Antibody recognition of a formylmethanofuran dehydrogenase subunit E domain-containing protein

The target is a formylmethanofuran dehydrogenase subunit E domain-containing protein from Methanosarcinaceae, possibly a single domain of it. The binder is an antibody Fv.

Target sequence: MVTEISLNTICGHTTKVIATKEGKNTRIHIDTTCEKLKKWGTDFDMEMKDLMGGSETVLAQKTDKAPLTPTCFVPTTVMNACWLENGMISKNLAREMGKMEIIFDKLE

Starting heavy and light chains: VH: QVQLVQSGAEVKKPGASVKVSCKAFGYTFTRDQIHWVRQAPGQGLEWVGWISTNNGKTNYAQKFQGRVTMTRDTSISTAYMELSRLRSDDTAVYYCARFVGLVQDLDIWGQGTMVTVSS VL: DIQMTQSPSSVSASVGDRVTIACRASESIDSPFNWYQQRPGKAPQLLIYATFFLDSGVPSRFSGSGSGTDFTLTINSLQPEDFATYYCQQSDDSTVTFGGGTKLEIK

This is the structural model for those sequences.
């Protein structure tokens, strides 16, 4: 069982987040061309406490050690992949919608 | 304000059909599921099924297969549940509820529609 | 299909008491586990989602816990408005299953 999410953002890098449920933990692998993400770490586990959010999550700890650009979607994408892999987000609705996106409605 | 408003109470004879409506207000109706849950007097909650407001796909509890039909009309943001071949043990309050998929919960409920089946 | 056994079916308690309500699933739950409060004559309302999280506006005296087959709802220091019926719920992304309910009555 696996969840794969590709990012299509304006940063110009290719990034795919792969989440695999392994018992109580979720293994994360990030396939990316971004060097900041490689330093941030592309292979790690998410525990159930990490899915709850907050400043003590593994994601927050990794970001403290190796900052990402503040607008980087990867930490949020990892969380969504974990929530999908753990059944917290409806996979049926996710398949039906196909994507999440930020829409730039007005820029002046 | 986000809400679901249901049609009024119905009294039916055994063997008849009933169609309950559920109109959505205050949100985009085409991106979720509407679930139907019933509750017989003094009893617990019983899941009947859902309809996708996006594409009209349905899924019914096995107990209701062949007797329930769920539809929606996106032009008026309304879901419907029709239950046929009514019998006395179908007497219940029928609720509609929104399921948006984030934690697979029913976050907004209609006020309920009492359906009474008696001879 | 997963069966949910909710216990007790009813409980009498006084304002200020601590009450614990349990749900047991027939097989291990890997999906979100949710709790609803239903006051007499009203529709159910979401109370706790994903086992632990309080819905918006829910007082901190409510808490949820559990994993696998065993889940609990705890109400610390009961208030008059807490006398209601409580339901657990799970979804396997296809179907929804409720527990049988626990009616909390004033002693």
């Amino acid at each position: 069982m696996v969840t794969e999410i590709s990012l299509n953002t304006i940063c110009g890098h290719t990034t795919k987040v792969i989440a695999t449920k392994e018992g109580k933990n979720t293994r994360i692998h990030i396939d990316t061309t971004c060097e900041k993400l490689k330093k941030w770490g592309t292979d790690f586990d998410m525990e159930m406490k990490d899915l709850m959010g907050g400043s003590e999550t593994v994601l927050a700890q990794k970001t403290d050690k190796a900052p990402l650009t503040p607008t980087c979607f990867v930490p949020t994408t990892v969380m969504n992949a974990c929530w999908l892999e753990n059944g917290m987000i409806s996979k049926n609705l996710a398949r039906e919608m196909g994507k999440m996106e930020i829409i730039f409605d007005k820029l002046e | 304000q986000v809400q679901l408003v249901q049609s009024g109470a119905e009294v039916k004879k055994p063997g008849a059909s009933v169609k309950v409506s559920c109109k959505a207000f205050g949100y985009t109706f085409t991106r979720d599921q509407i679930h139907w849950v019933r509750q017989a007097p003094g009893q617990g909650l019983e899941w009947v099924g859902w309809i996708s407001t996006n594409n009209g796909k349905t899924n019914y509890a096995q107990k209701f297969q062949g007797r329930v039909t769920m539809t929606r009309d996106t032009s008026i943001s309304t879901a419907y549940m029709e239950l046929s071949r009514l019998r006395s043990d179908d007497t219940a309050v029928y609720y509609c509820a929104r399921f948006v998929g984030l934690v697979q919960d029913l976050d907004i409920w209609g006020q309920g529609t009492m359906v009474t089946v008696s001879s | 299909d997963i069966q949910m056994t909710q216990s007790p079916s009813s409980v009498s308690a006084s304002v200020g008491d601590r009450v614990t309500i349990a749900c047991r699933a027939s097989e291990s739950i890997d999906s979100p586990f949710n709790w609803y409060q239903q006051r007499p004559g009203k529709a159910p309302q979401l109370l706790i989602y994903a086992t632990f999280f309080l819905d918006s506006g829910v007082p901190s005296r409510f808490s949820g816990s559990g994993s696998g087959t065993d889940f609990t709802l705890t109400i610390n220091s009961l208030q008059p408005e807490d006398f209601a019926t409580y339901y657990c719920q799970q979804s396997d992304d296809s179907t929804v299953t409720f527990g049988g309910g626990t009616k909390l009555e004033i002693k």

The site on the target comprises Met48, Leu51, Met52, Trp83, Lys91, Asn92, Leu93 and Glu96 in helices, and Met1, Gly87, Met88, Ile89, Ser90 and Met100 in loops. Binder residues are labelled heavy or light and numbered sequentially along each chain, not by an antibody scheme.

All structures, and the effects derived by comparing them, are computed rather than measured. Each design adds one mutation to the baseline, the best design so far.

1. Light Pro32Thr, in CDR-L1, moves predicted binding downward. A rigid ring gives way to a small polar side chain, but neither version is placed reliably on the target, so contacts cannot explain the decline. The starting design remains the baseline.

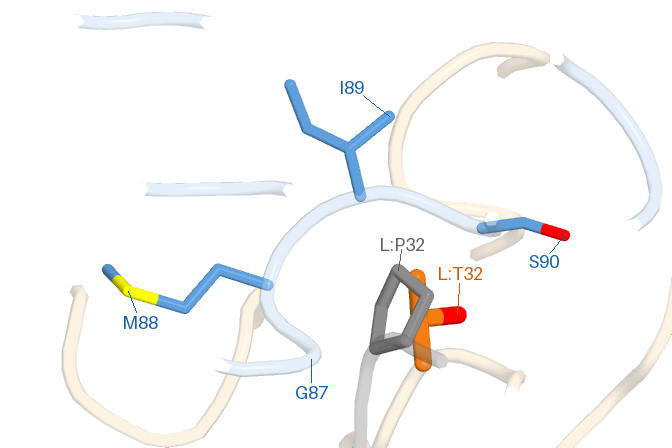
Light Pro32Thr near target Gly87, Met88, Ile89 and Ser90, with the old binder laid onto the new pose, the old side chain gray, the new one orange and target residues blue. In every panel, a dashed line is a polar contact in that particular model; the text counts only contacts that most of the models share.

2. The binder bearing light Ala50Arg, in CDR-L2, is predicted to underperform the baseline. A long, charged side chain replaces a methyl group. The binding geometry is uncertain both before and after, leaving the cause open, and alanine stays.

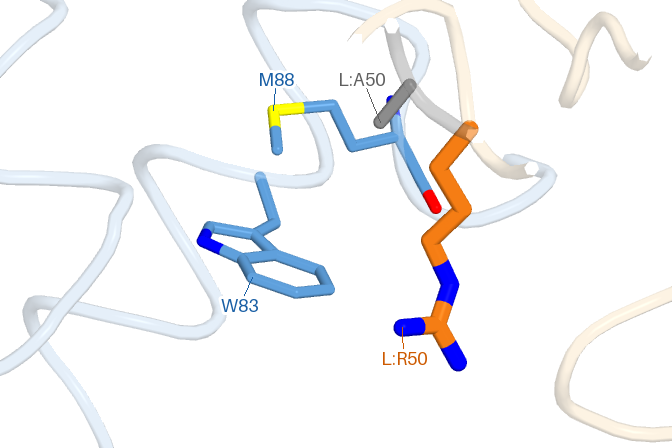
Light Ala50Arg with target Trp83 and Met88.

3. Given light Phe53Met, also in CDR-L2, the design is expected to far surpass the baseline in binding. The previously unsettled antibody now takes a defined position, with light Met53 against target Met52 and Trp83. A flexible thioether chain can plausibly mould itself to these nonpolar neighbours where a rigid phenyl ring cannot. This design becomes the baseline.

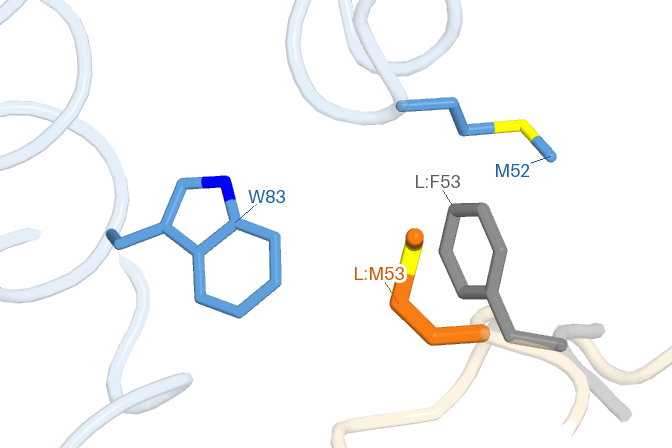
Light Phe53Met with target Met52 and Trp83.

4. With heavy Val103Thr, in CDR-H3, the modelled interaction keeps about the same strength. Valine only grazes target Met88 and Ile89; threonine, similar in shape, grazes these and Trp83. Such marginal contact probably makes a hydroxyl as acceptable as a methyl group. The baseline keeps valine.

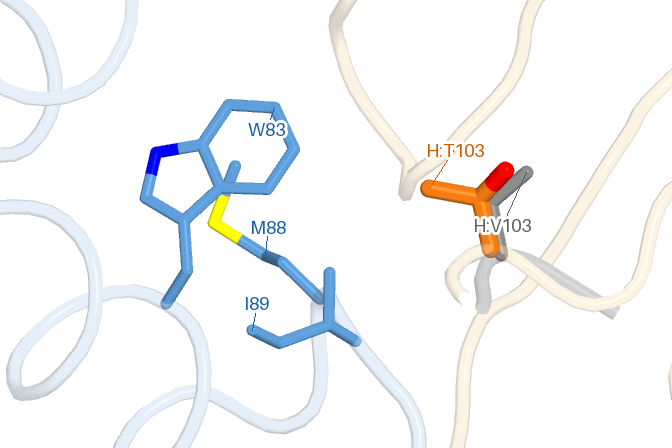
Heavy Val103Thr with target Trp83, Met88 and Ile89.

5. Light Pro32Leu lowers predicted binding. Proline rests against target Met88 and Ile89, and leucine keeps both contacts while also reaching Ser90. Lost packing therefore does not explain the result. Proline, which is retained, may matter for the restraint it places on the CDR-L1 backbone.

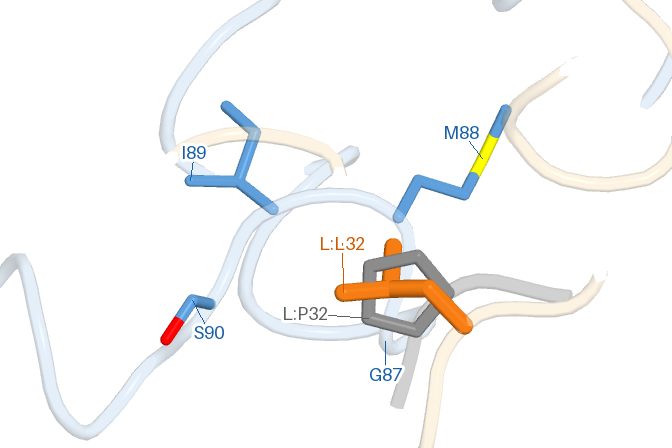
Light Pro32Leu with target Gly87, Met88, Ile89 and Ser90.

6. The binder bearing light Pro32Lys is predicted to underperform the baseline by a wide margin. Where proline lies against target Met88 and Ile89, the lysine design has no dependable placement at all. A long, charged side chain probably suits this nonpolar pair poorly, and the mutation is dropped.

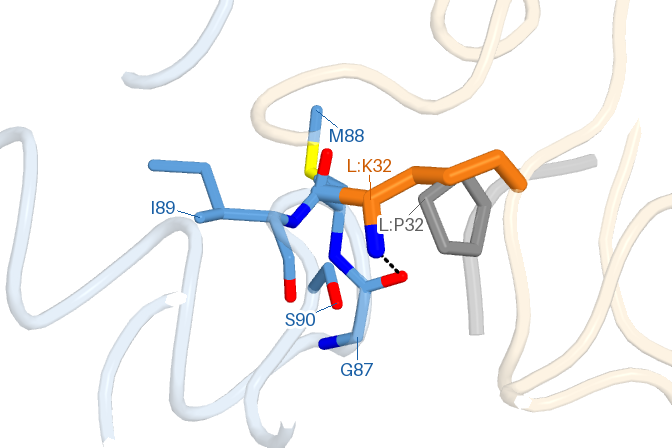
Light Pro32Lys with target Gly87, Met88, Ile89 and Ser90.

7. Given light Ala50Ile, binding is expected to fall far short of the baseline. Alanine nestles against target Trp83 and Met88, whereas isoleucine leaves the complex poorly defined. Both residues are nonpolar, which suggests that the difficulty is branched bulk in a tight space. Alanine is kept.

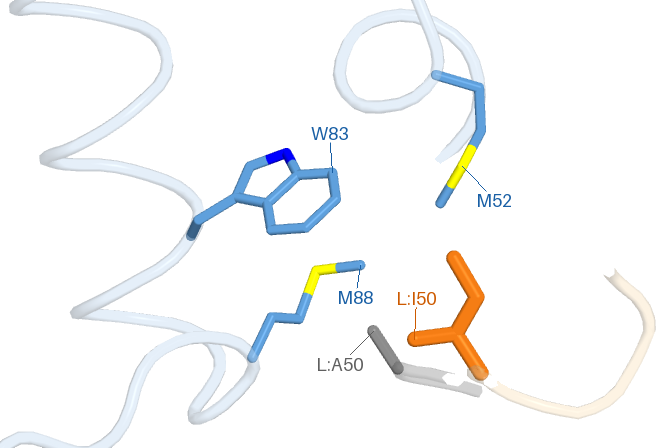
Light Ala50Ile with target Met52, Trp83 and Met88.

8. With light Met53His, the modelled interaction loses strength. Histidine still meets target Trp83 but gives up methionine's contact with target Met52. Its polar, rigid ring seems less able to span the two hydrophobic partners, and methionine stays.

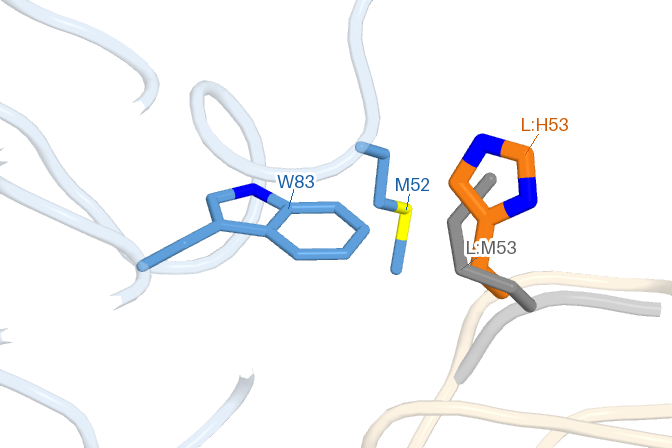
Light Met53His with target Met52 and Trp83.

9. Heavy Gly101His, in CDR-H3, leaves predicted binding about level. Glycine lightly brushes target Ser90 and Leu93, while histidine makes fuller contact with Leu93 alone. There is evidently room in the model for a side chain, but the added packing brings no clear benefit and is not carried forward.

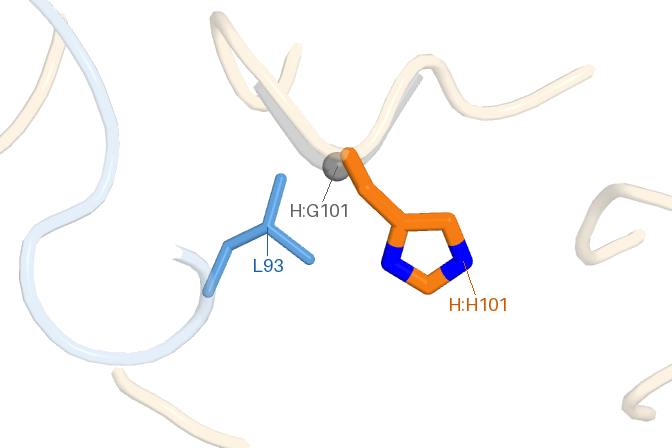
Heavy Gly101His with target Leu93.

10. The binder bearing light Met53Thr is computed to do worse than the baseline. Threonine loses target Met52 and only skims Trp83. Neighbouring light Phe52 gains contact with that tryptophan without making up the deficit. Threonine is probably too short to cover the patch, so light Met53 remains.

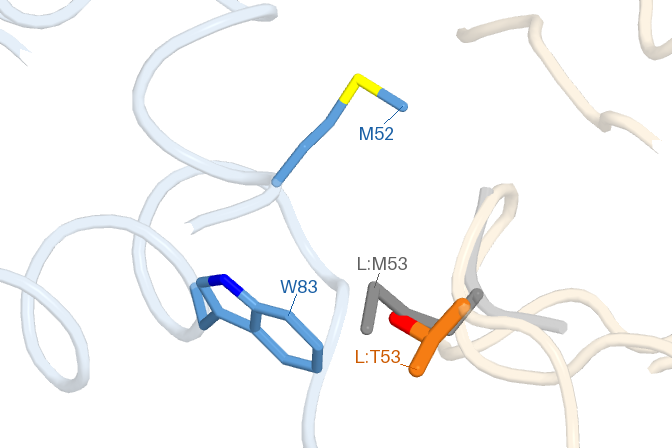
Light Met53Thr with target Met52 and Trp83.

11. Given heavy Asn55Ser, in CDR-H2, the design is expected to roughly equal the baseline in binding. Neither residue touches the target consistently, so exchanging one small polar side chain for another presumably leaves the interface undisturbed. The baseline is unchanged.

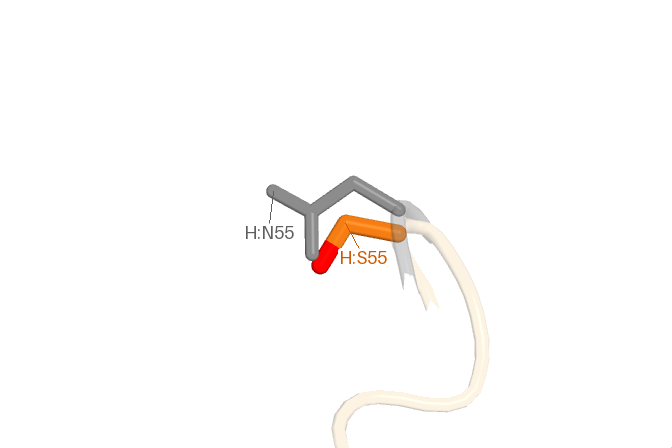
Heavy Asn55Ser, with no target residue near enough to be drawn.

12. With light Pro32Gly, the modelled interaction weakens. Proline's packing against target Met88 and Ile89 dwindles to glancing contact with Gly87 and Met88, and light Asp30 loses its salt bridge to target Lys91. Glycine removes nonpolar surface and may also loosen the loop, which would account for the effect two residues away. Proline stays.

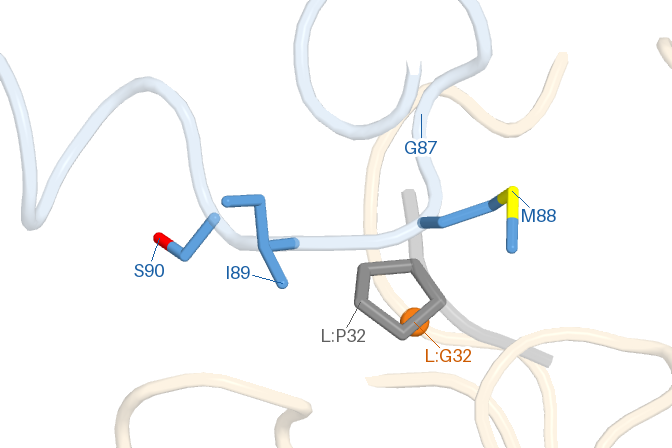
Light Pro32Gly with target Gly87, Met88, Ile89 and Ser90.

13. Light Asp93Asn, in CDR-L3, moves predicted binding upward. Aspartate contacts and hydrogen-bonds to target Asn92; asparagine instead lies against target Leu93 and hydrogen-bonds to target Glu96. Its neutral amide can donate a hydrogen bond to a carboxylate that aspartate would repel, a likely reason for the gain. In addition, light Asp92 forms a backbone hydrogen bond with target Asn92, and light Met53 reaches target Met88. The mutation joins light Phe53Met in the baseline.

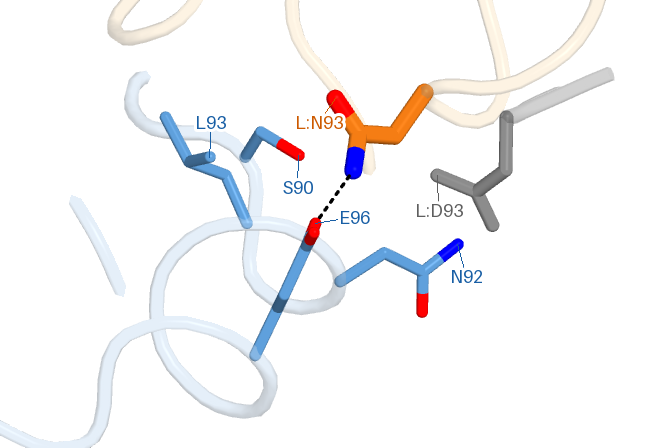
Light Asp93Asn with target Ser90, Asn92, Leu93 and Glu96.

14. The binder bearing light Tyr49His, in the framework beside CDR-L2, is predicted to underperform the baseline. Tyrosine leans on target Trp83, whereas histidine makes no lasting contact, and light Phe52 also loses touch with target Met52. The larger ring may help support the surrounding hydrophobic cluster. Tyrosine is retained.

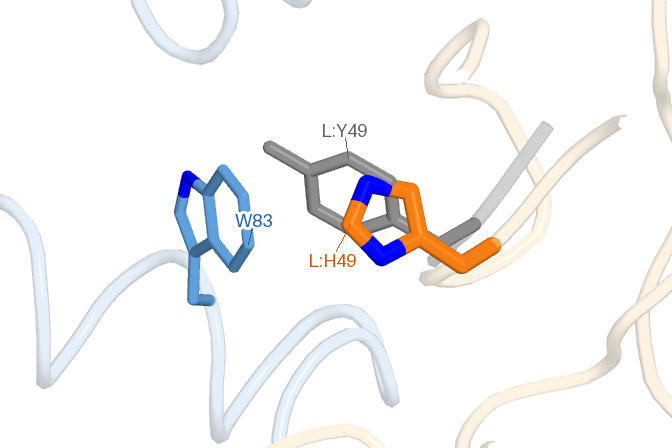
Light Tyr49His with target Trp83.

15. Given light Asp55Gln, in CDR-L2, binding is expected to about match the baseline, which stays as it is. Neither side chain engages the target steadily. Light Tyr49 loses its contact with target Trp83 at no clear cost, suggesting that this contact alone does not explain the preceding result.

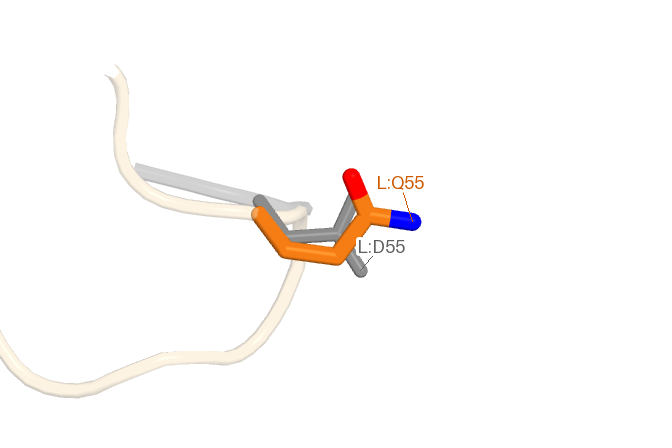
Light Asp55Gln, with no target residue near enough to be drawn.

16. With light Ala50Trp, the modelled interaction loses a great deal of strength. Alanine's fit against target Trp83 and Met88 gives way to a complex with no reliable arrangement. As with isoleucine, excess bulk is the likely cause, a reading also compatible with the earlier arginine result. Alanine remains.

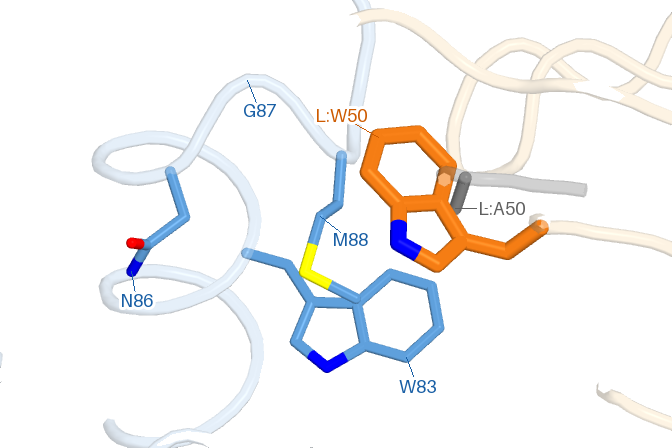
Light Ala50Trp with target Trp83, Asn86, Gly87 and Met88.

The best design overall is light Phe53Met + light Asp93Asn. It is predicted to bind far better than the starting antibody, and its interface is modelled with moderate confidence.

Final heavy and light chains: VH: QVQLVQSGAEVKKPGASVKVSCKAFGYTFTRDQIHWVRQAPGQGLEWVGWISTNNGKTNYAQKFQGRVTMTRDTSISTAYMELSRLRSDDTAVYYCARFVGLVQDLDIWGQGTMVTVSS VL: DIQMTQSPSSVSASVGDRVTIACRASESIDSPFNWYQQRPGKAPQLLIYATFMLDSGVPSRFSGSGSGTDFTLTINSLQPEDFATYYCQQSDNSTVTFGGGTKLEIK

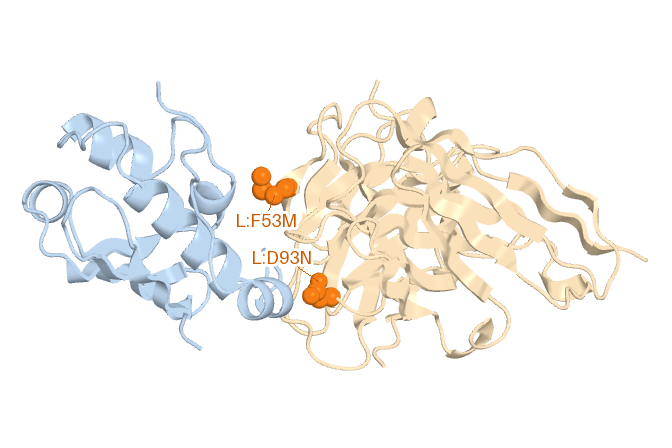
The whole final complex, with the target pale blue, the binder pale orange and the side chains from light Phe53Met + light Asp93Asn as orange spheres.

The predictions favor a binder that fits closely over the target's methionines and tryptophan. Light position 53 does best with a long, flexible, nonpolar methionine, which spans target Met52, Trp83 and Met88; phenylalanine, histidine and threonine all fare worse. Light position 50 favors a small alanine against target Trp83 and Met88. Aromatic rings flank it: light Tyr49 meets target Trp83, and light Phe52, itself untested, meets target Met48, Met52 and Met88.

Along the target loop from Met88 to Ser90, proline at light position 32 is preferred to every replacement tried. Two untested CDR-H3 residues also hold this loop: heavy Leu102 contacts target Ile89 and shares a backbone-to-backbone hydrogen bond with target Ser90, against which heavy Gln104 also rests. Near target Glu96, the predictions favor a neutral hydrogen-bond donor at light position 93, alongside the backbone hydrogen bond between light Asp92 and target Asn92.

The choices to avoid are bulk at light 50, loss of proline at light 32, short or ring-bearing side chains at light 53, histidine at light 49 and negative charge at light 93. The mutations tried at heavy 55, 101 and 103 and at light 55 make little predicted difference.